# Nanobody mutations at the surface of a head-tail adaptor protein

The target is a head-tail adaptor protein from Nostoc linckia.

Target sequence: MGEPFTFQPVNGQAGSKYGIFRDAYTGVDTDGVSIATVEPTIGVRLSDFSQAPRRMDICIIRGVTYRVLRSEPDGDGGSMLYLEKTGVS

Starting nanobody, numbered sequentially: QVQLQESGGGLVQPGGSLRLSCAASGDVSSIIFMGWYRQSPGKQRELVATIFSDGSTNHVYSVKGRFTISRENAKNAWYLQMNSLKPEDTGVYYCHAFLTDYTHSWGQGTQVTVSS

The structures are models, and every verdict on binding is a prediction drawn from them rather than a measurement.

## The CDR loops around target I58

What would you expect I32->V/F98->H to do to binding, if anything?

Probably weaken it greatly, and the starting design remains the template, the best so far. Binder I32 only grazes target Q8, but F98 in CDR3 rests against target I58, T65 and T86. The mutant has no reliable docking position. A smaller, more polar histidine may cover that patch poorly, although valine could share the blame.

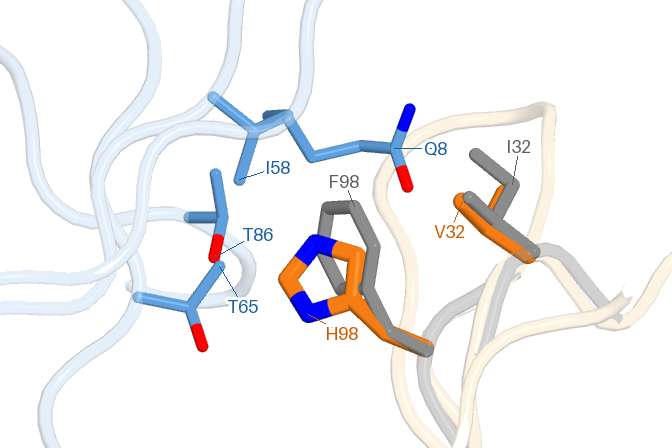
I32->V/F98->H on the template's pose near target Q8, I58, T65 and T86, with old side chains gray, new ones orange and target residues blue. These views use one predicted model apiece and draw its polar contacts as dashes; the text goes by what most predictions agree on, which may be fewer bonds.

Which direction does predicted binding move with D54->V/Y102->F?

Sharply downward, so the template stays. Binder D54 lightly touches target Q13 and A14. Binder Y102 lies against target M56, I58 and R67 and hydrogen-bonds to the backbones of M56 and G87. Phenylalanine keeps the ring without its hydroxyl, but with no dependable model of the complex, that loss cannot be separated from valine's effect.

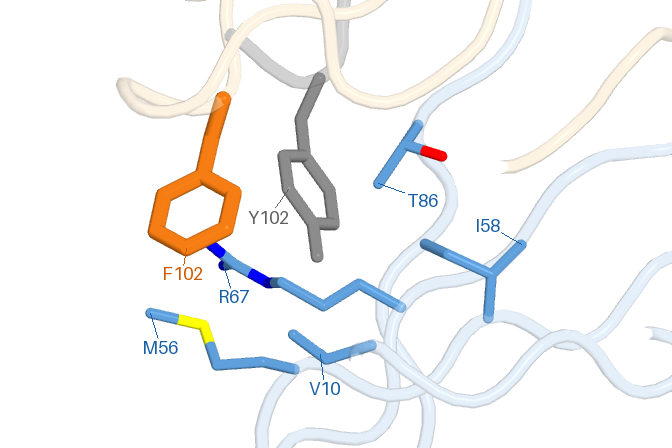
Y102->F beside target V10, M56, I58, R67 and T86.

Suppose I32->Y/F33->P were present. Would the nanobody become a poorer binder?

Yes, a much poorer one by prediction, with no convincing pose. Binder F33 in CDR1 packs against target I60. Proline removes that aromatic surface and constrains the backbone, while tyrosine adds bulk next door. Either could disturb the loop.

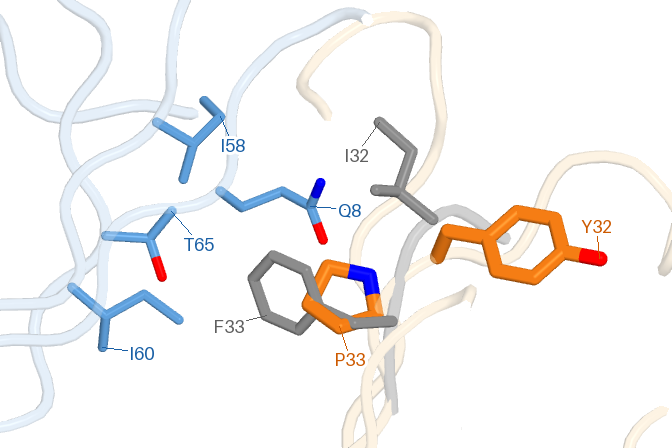
I32->Y/F33->P on the template's pose near target Q8, I58, I60 and T65.

How would you expect D54->T/Y102->W to affect binding?

It probably weakens it severely, and docking becomes uncertain. Tryptophan may be too broad for the place binder Y102 occupies against target M56, I58 and R67. Threonine, like valine earlier, also puts a branched side chain at binder position 54, so the cause is ambiguous.

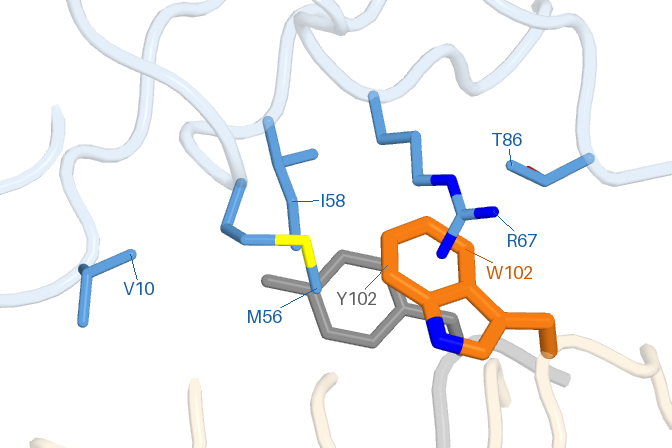
Y102->W beside target V10, M56, I58, R67 and T86.

## CDR1, CDR2 and their neighbors across the target strands

Which way does predicted binding go with I32->R/D54->A/N58->V?

Upward, and this design becomes the template. Binder R32 brushes target I58 instead of Q8. In CDR2, A54 settles against target Q13, which aspartate only skimmed, while V58 gives up asparagine's hydrogen bond to target T6 for a light touch. Less polar CDR2 side chains may be easier to bury here, but no mutation can be credited individually.

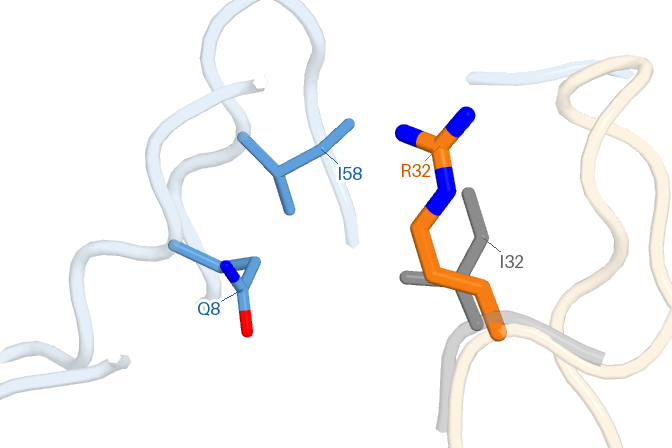
I32->R beside target Q8 and I58.

Would F33->L/S105->M make this a poorer binder?

Yes, the prediction is far poorer, without a trustworthy pose. Binder F33 now spans target I58 and I60, whereas S105 has no lasting contact. Leucine is hydrophobic too, but may lack the broad face needed to cover both isoleucines. Methionine's part is unknown.

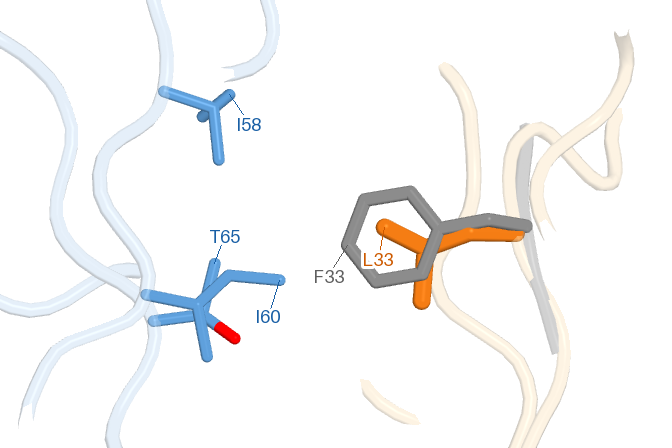
F33->L on the template's pose near target I58, I60 and T65.

What should F52->P/V58->T do to the strength of binding?

Probably reduce it greatly, as the nanobody finds no settled position. Binder F52 contacts target T6, Q8, A14 and I60, and V58 just reaches T6. Proline removes the ring and a backbone hydrogen-bond donor, which might distort CDR2. Threonine adds polarity at the same time.

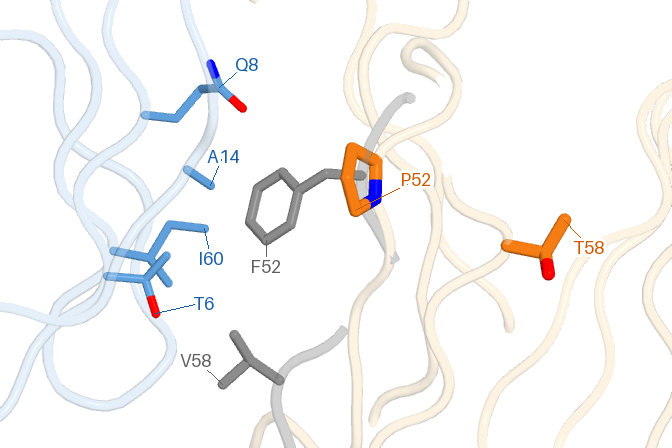
F52->P/V58->T on the template's pose near target T6, Q8, A14 and I60.

Where does predicted binding move with A54->S/Y102->F?

Downward, though the complex holds together, and the template is unchanged. Binder S54 touches target Q13 more loosely than alanine does. Binder F102 keeps the packing on target M56, I58 and R67 and the backbone pairing with G87, but loses the hydrogen bond to the M56 backbone. The ring thus seems enough for packing, and either lost interaction could explain the decline.

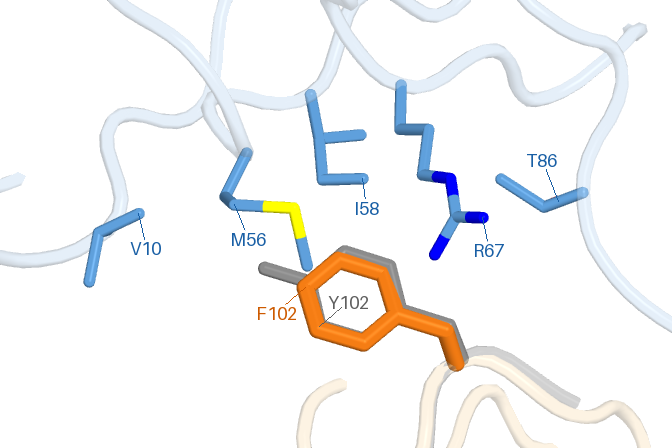
Y102->F beside target V10, M56, I58, R67 and T86.

Suppose the template carried F52->Y/V58->I/Y102->H. Would it bind less well?

Yes, far less well in the prediction, which gives no reliable pose. Both CDR2 side chains grow near target T6, possibly crowding it. At binder position 102, histidine offers target M56 and I58 a smaller ring and cannot reach as far as tyrosine's hydroxyl. These similar-looking residues are not safe substitutes in combination.

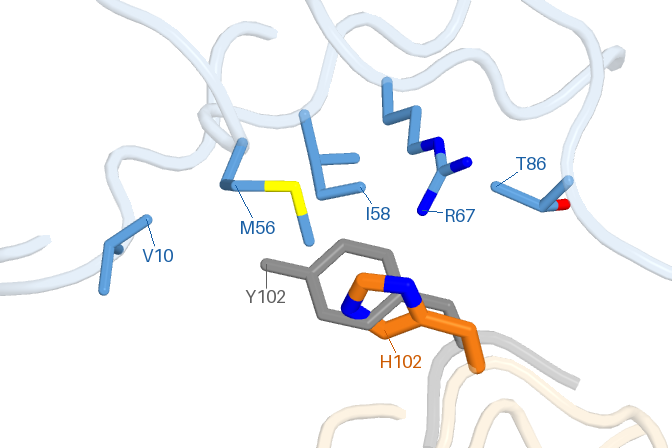
Y102->H on the template's pose near target V10, M56, I58, R67 and T86.

What effect would you expect from R32->M/F98->E?

Probably a large loss of binding, with no credible docking. Binder R32 makes only glancing contact with target I58, so position 98 is the likelier cause. Glutamate brings a charge, costly to bury, to where a ring covers target I58, T65 and T86.

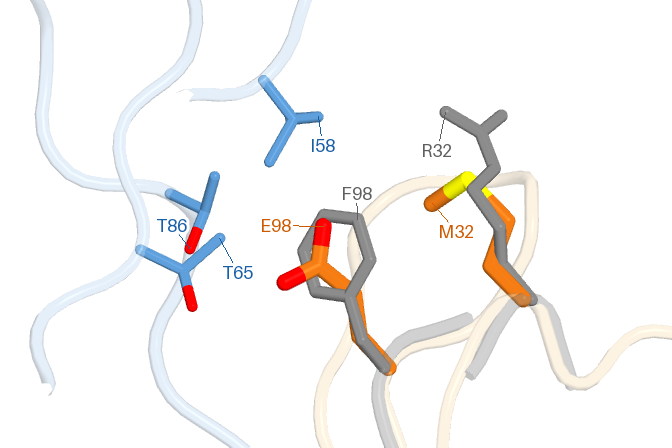
R32->M/F98->E on the template's pose near target I58, T65 and T86.

Does predicted binding rise or fall with F33->Y/S56->E?

It falls steeply, and the pose is undetermined. Tyrosine adds a hydroxyl to the binder ring lying on target I58 and I60, which have no polar side-chain atoms to meet it. Glutamate puts length and charge where binder S56 skims target A14. Either may fit badly.

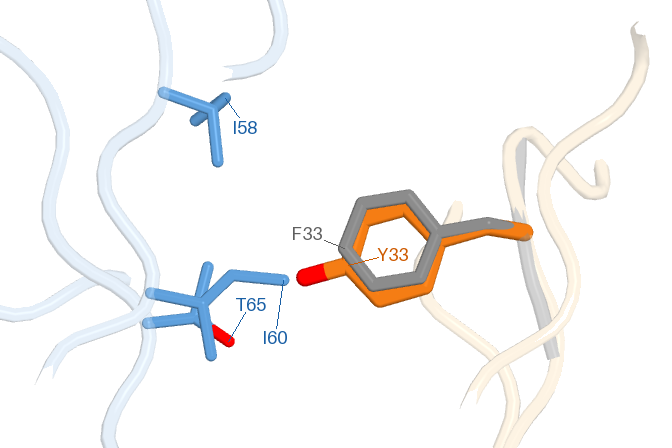
F33->Y on the template's pose near target I58, I60 and T65.

## The target's C-terminal tail and its Q8 to V10 segment

With H104->L/S105->Y, would the nanobody be a poorer binder?

Yes, it is predicted to be much poorer and lacks a dependable pose. Binder H104 lies against target T65 and T86 and hydrogen-bonds to T86 and the G87 backbone. Leucine's side chain cannot make such bonds, which may loosen the hold on the tail. Tyrosine meanwhile adds bulk at a position with no steady contact.

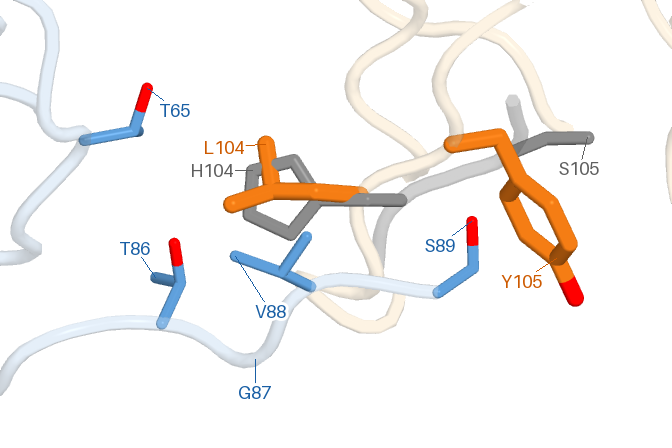
H104->L/S105->Y beside target T65, T86, G87, V88 and S89.

What would you expect F52->S/T100->W to do to binding?

Probably strengthen it, and both mutations enter the template. Binder S52 trades phenylalanine's broad packing for a slight touch on target Q8, and W100 just reaches target V10, where threonine had no steady contact.

The gains lie elsewhere: binder R32 now hydrogen-bonds to the backbones of target Q8 and M56 and packs against V10. Binder Y37 loses its hydrogen bond to target G63, L47 its packing there, and A54 its packing on target Q13. Removing the ring may let the nanobody sit differently, though tryptophan could contribute too.

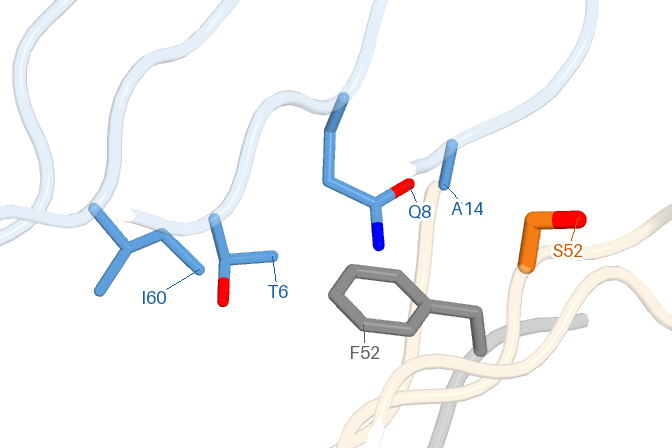
F52->S beside target T6, Q8, A14 and I60.

## The aromatic center and the CDR2 edge

Which direction does predicted binding take with F33->I/Y102->W?

Steeply downward, leaving no convincing complex. Binder F33 now covers target Q8 as well as I58 and I60, while Y102 still packs against target M56, I58 and R67. Shrinking one side chain and enlarging the other probably spoils the fit around the isoleucine they share.

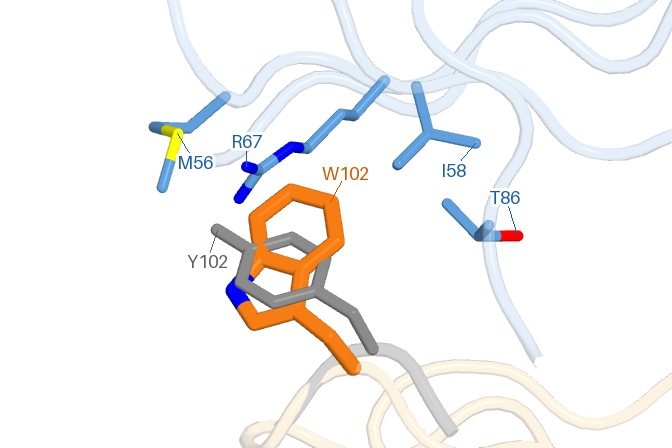
Y102->W on the template's pose near target M56, I58, R67 and T86.

Suppose S56->G/F98->Y/Y102->Q were introduced. Would binding suffer?

Yes, heavily by prediction, and docking is unresolved. Binder S56 now hydrogen-bonds to the backbone of target A14, and glycine has no hydroxyl to offer. Tyrosine at binder position 98 adds polarity near target I58, while glutamine at 102 removes a ring from it. Any of these could be responsible.

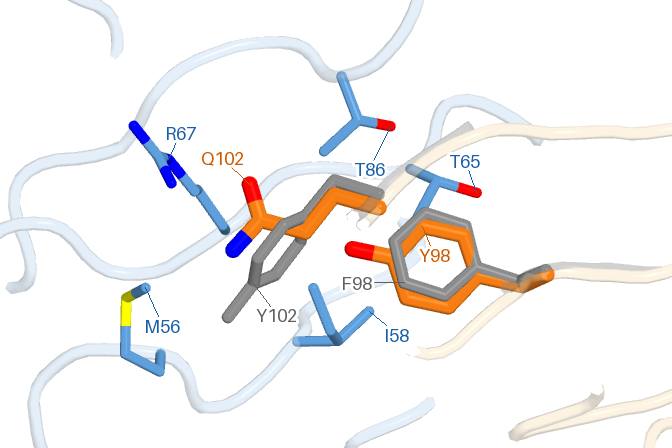
F98->Y/Y102->Q on the template's pose near target M56, I58, T65, R67 and T86.

How should F33->I/T50->L change the strength of binding?

It probably drops a long way, with no reliable pose. Binder T50 hydrogen-bonds to target Q8, which leucine's side chain cannot do, and isoleucine again replaces the neighboring ring of binder F33. Target Q8 may thereby lose its polar partner and its packing together.

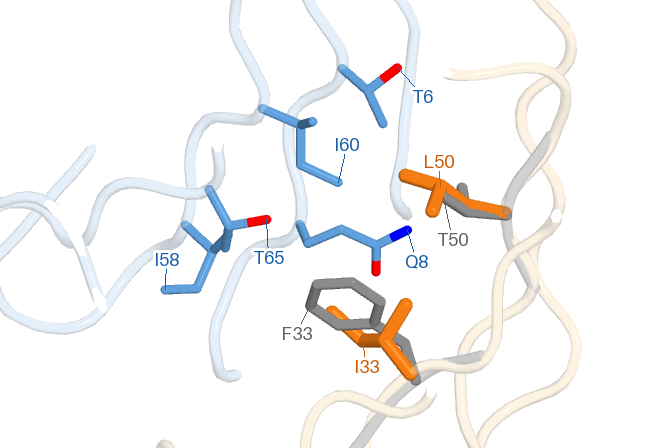
F33->I/T50->L on the template's pose near target T6, Q8, I58, I60 and T65.

Is predicted binding higher or lower with R32->I/V58->T?

Much lower, and the model cannot place the nanobody with confidence. Restoring isoleucine removes the group that binder R32 uses to bond to the target Q8 and M56 backbones. Binder V58 now nestles among target T6, A14, G15 and S16, where threonine's hydroxyl may be unwelcome. Both positions appear to matter more than their earlier light contacts suggested.

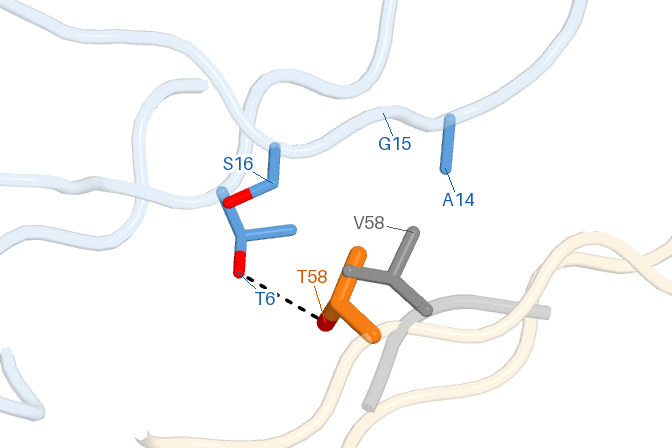
V58->T beside target T6, A14, G15 and S16.

## CDR3 along target T86 to S89

Would D101->S/H104->S leave the nanobody a poorer binder?

No, a better one is predicted, and it becomes the template. Binder position 101 has no steady contact before or after. Binder S104 gives up histidine's contacts with target T65 and T86, but packs against target G87, hydrogen-bonds to its backbone through both side chain and backbone, and makes a backbone bond to target S89.

Binder F98 also reaches target G87, and Y102 bonds to target T86 and the M56 backbone, while R32 loses its bond to M56. A small polar residue seems to let the tail lie closer, although removing the charge at 101 may help as well.

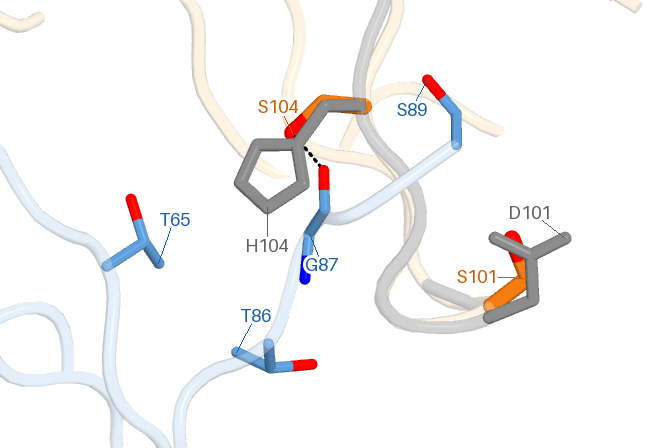
D101->S/H104->S beside target T65, T86, G87 and S89.

## What this target wants from a binder

The best design overall carries I32->R/F52->S/D54->A/N58->V/T100->W/D101->S/H104->S. It has a confidently modeled interface and is predicted to bind far better than the starting nanobody.

Final sequence: QVQLQESGGGLVQPGGSLRLSCAASGDVSSIRFMGWYRQSPGKQRELVATISSAGSTVHVYSVKGRFTISRENAKNAWYLQMNSLKPEDTGVYYCHAFLWSYTSSWGQGTQVTVSS

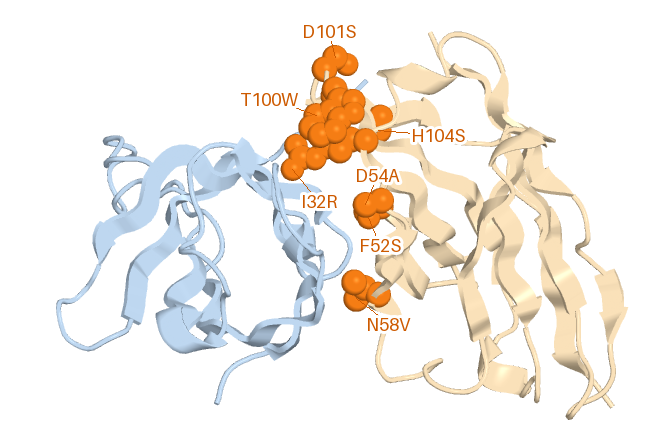
The final complex, with the target pale blue, the binder pale orange and side chains that differ from the start as orange spheres.

The predictions favor an aromatic center around target I58. Binder F33 covers it along with target Q8 and I60, F98 along with target T65, T86 and G87, and Y102 along with target M56 and R67, also bonding to the M56 backbone. Framework residues Y37 and L47 of the binder add packing on target G63 and I60, respectively.

Around this center, the models favor hydrogen-bonding side chains, often paired with target backbone. Binder R32 reaches target Q8 and P9, T50 meets target Q8, S56 meets target A14, and the small S104 lies along the tail. Compact residues suit CDR2, with serine at 52, alanine at 54 and a nonpolar valine at 58 against target T6 and A14 to S16.

The predictions argue against replacing the central rings, even with close relatives, against proline at binder positions 33 or 52, and against leucine in place of the polar residues at 50 or 104. Because every design changes several residues together, these preferences are inferences from combinations.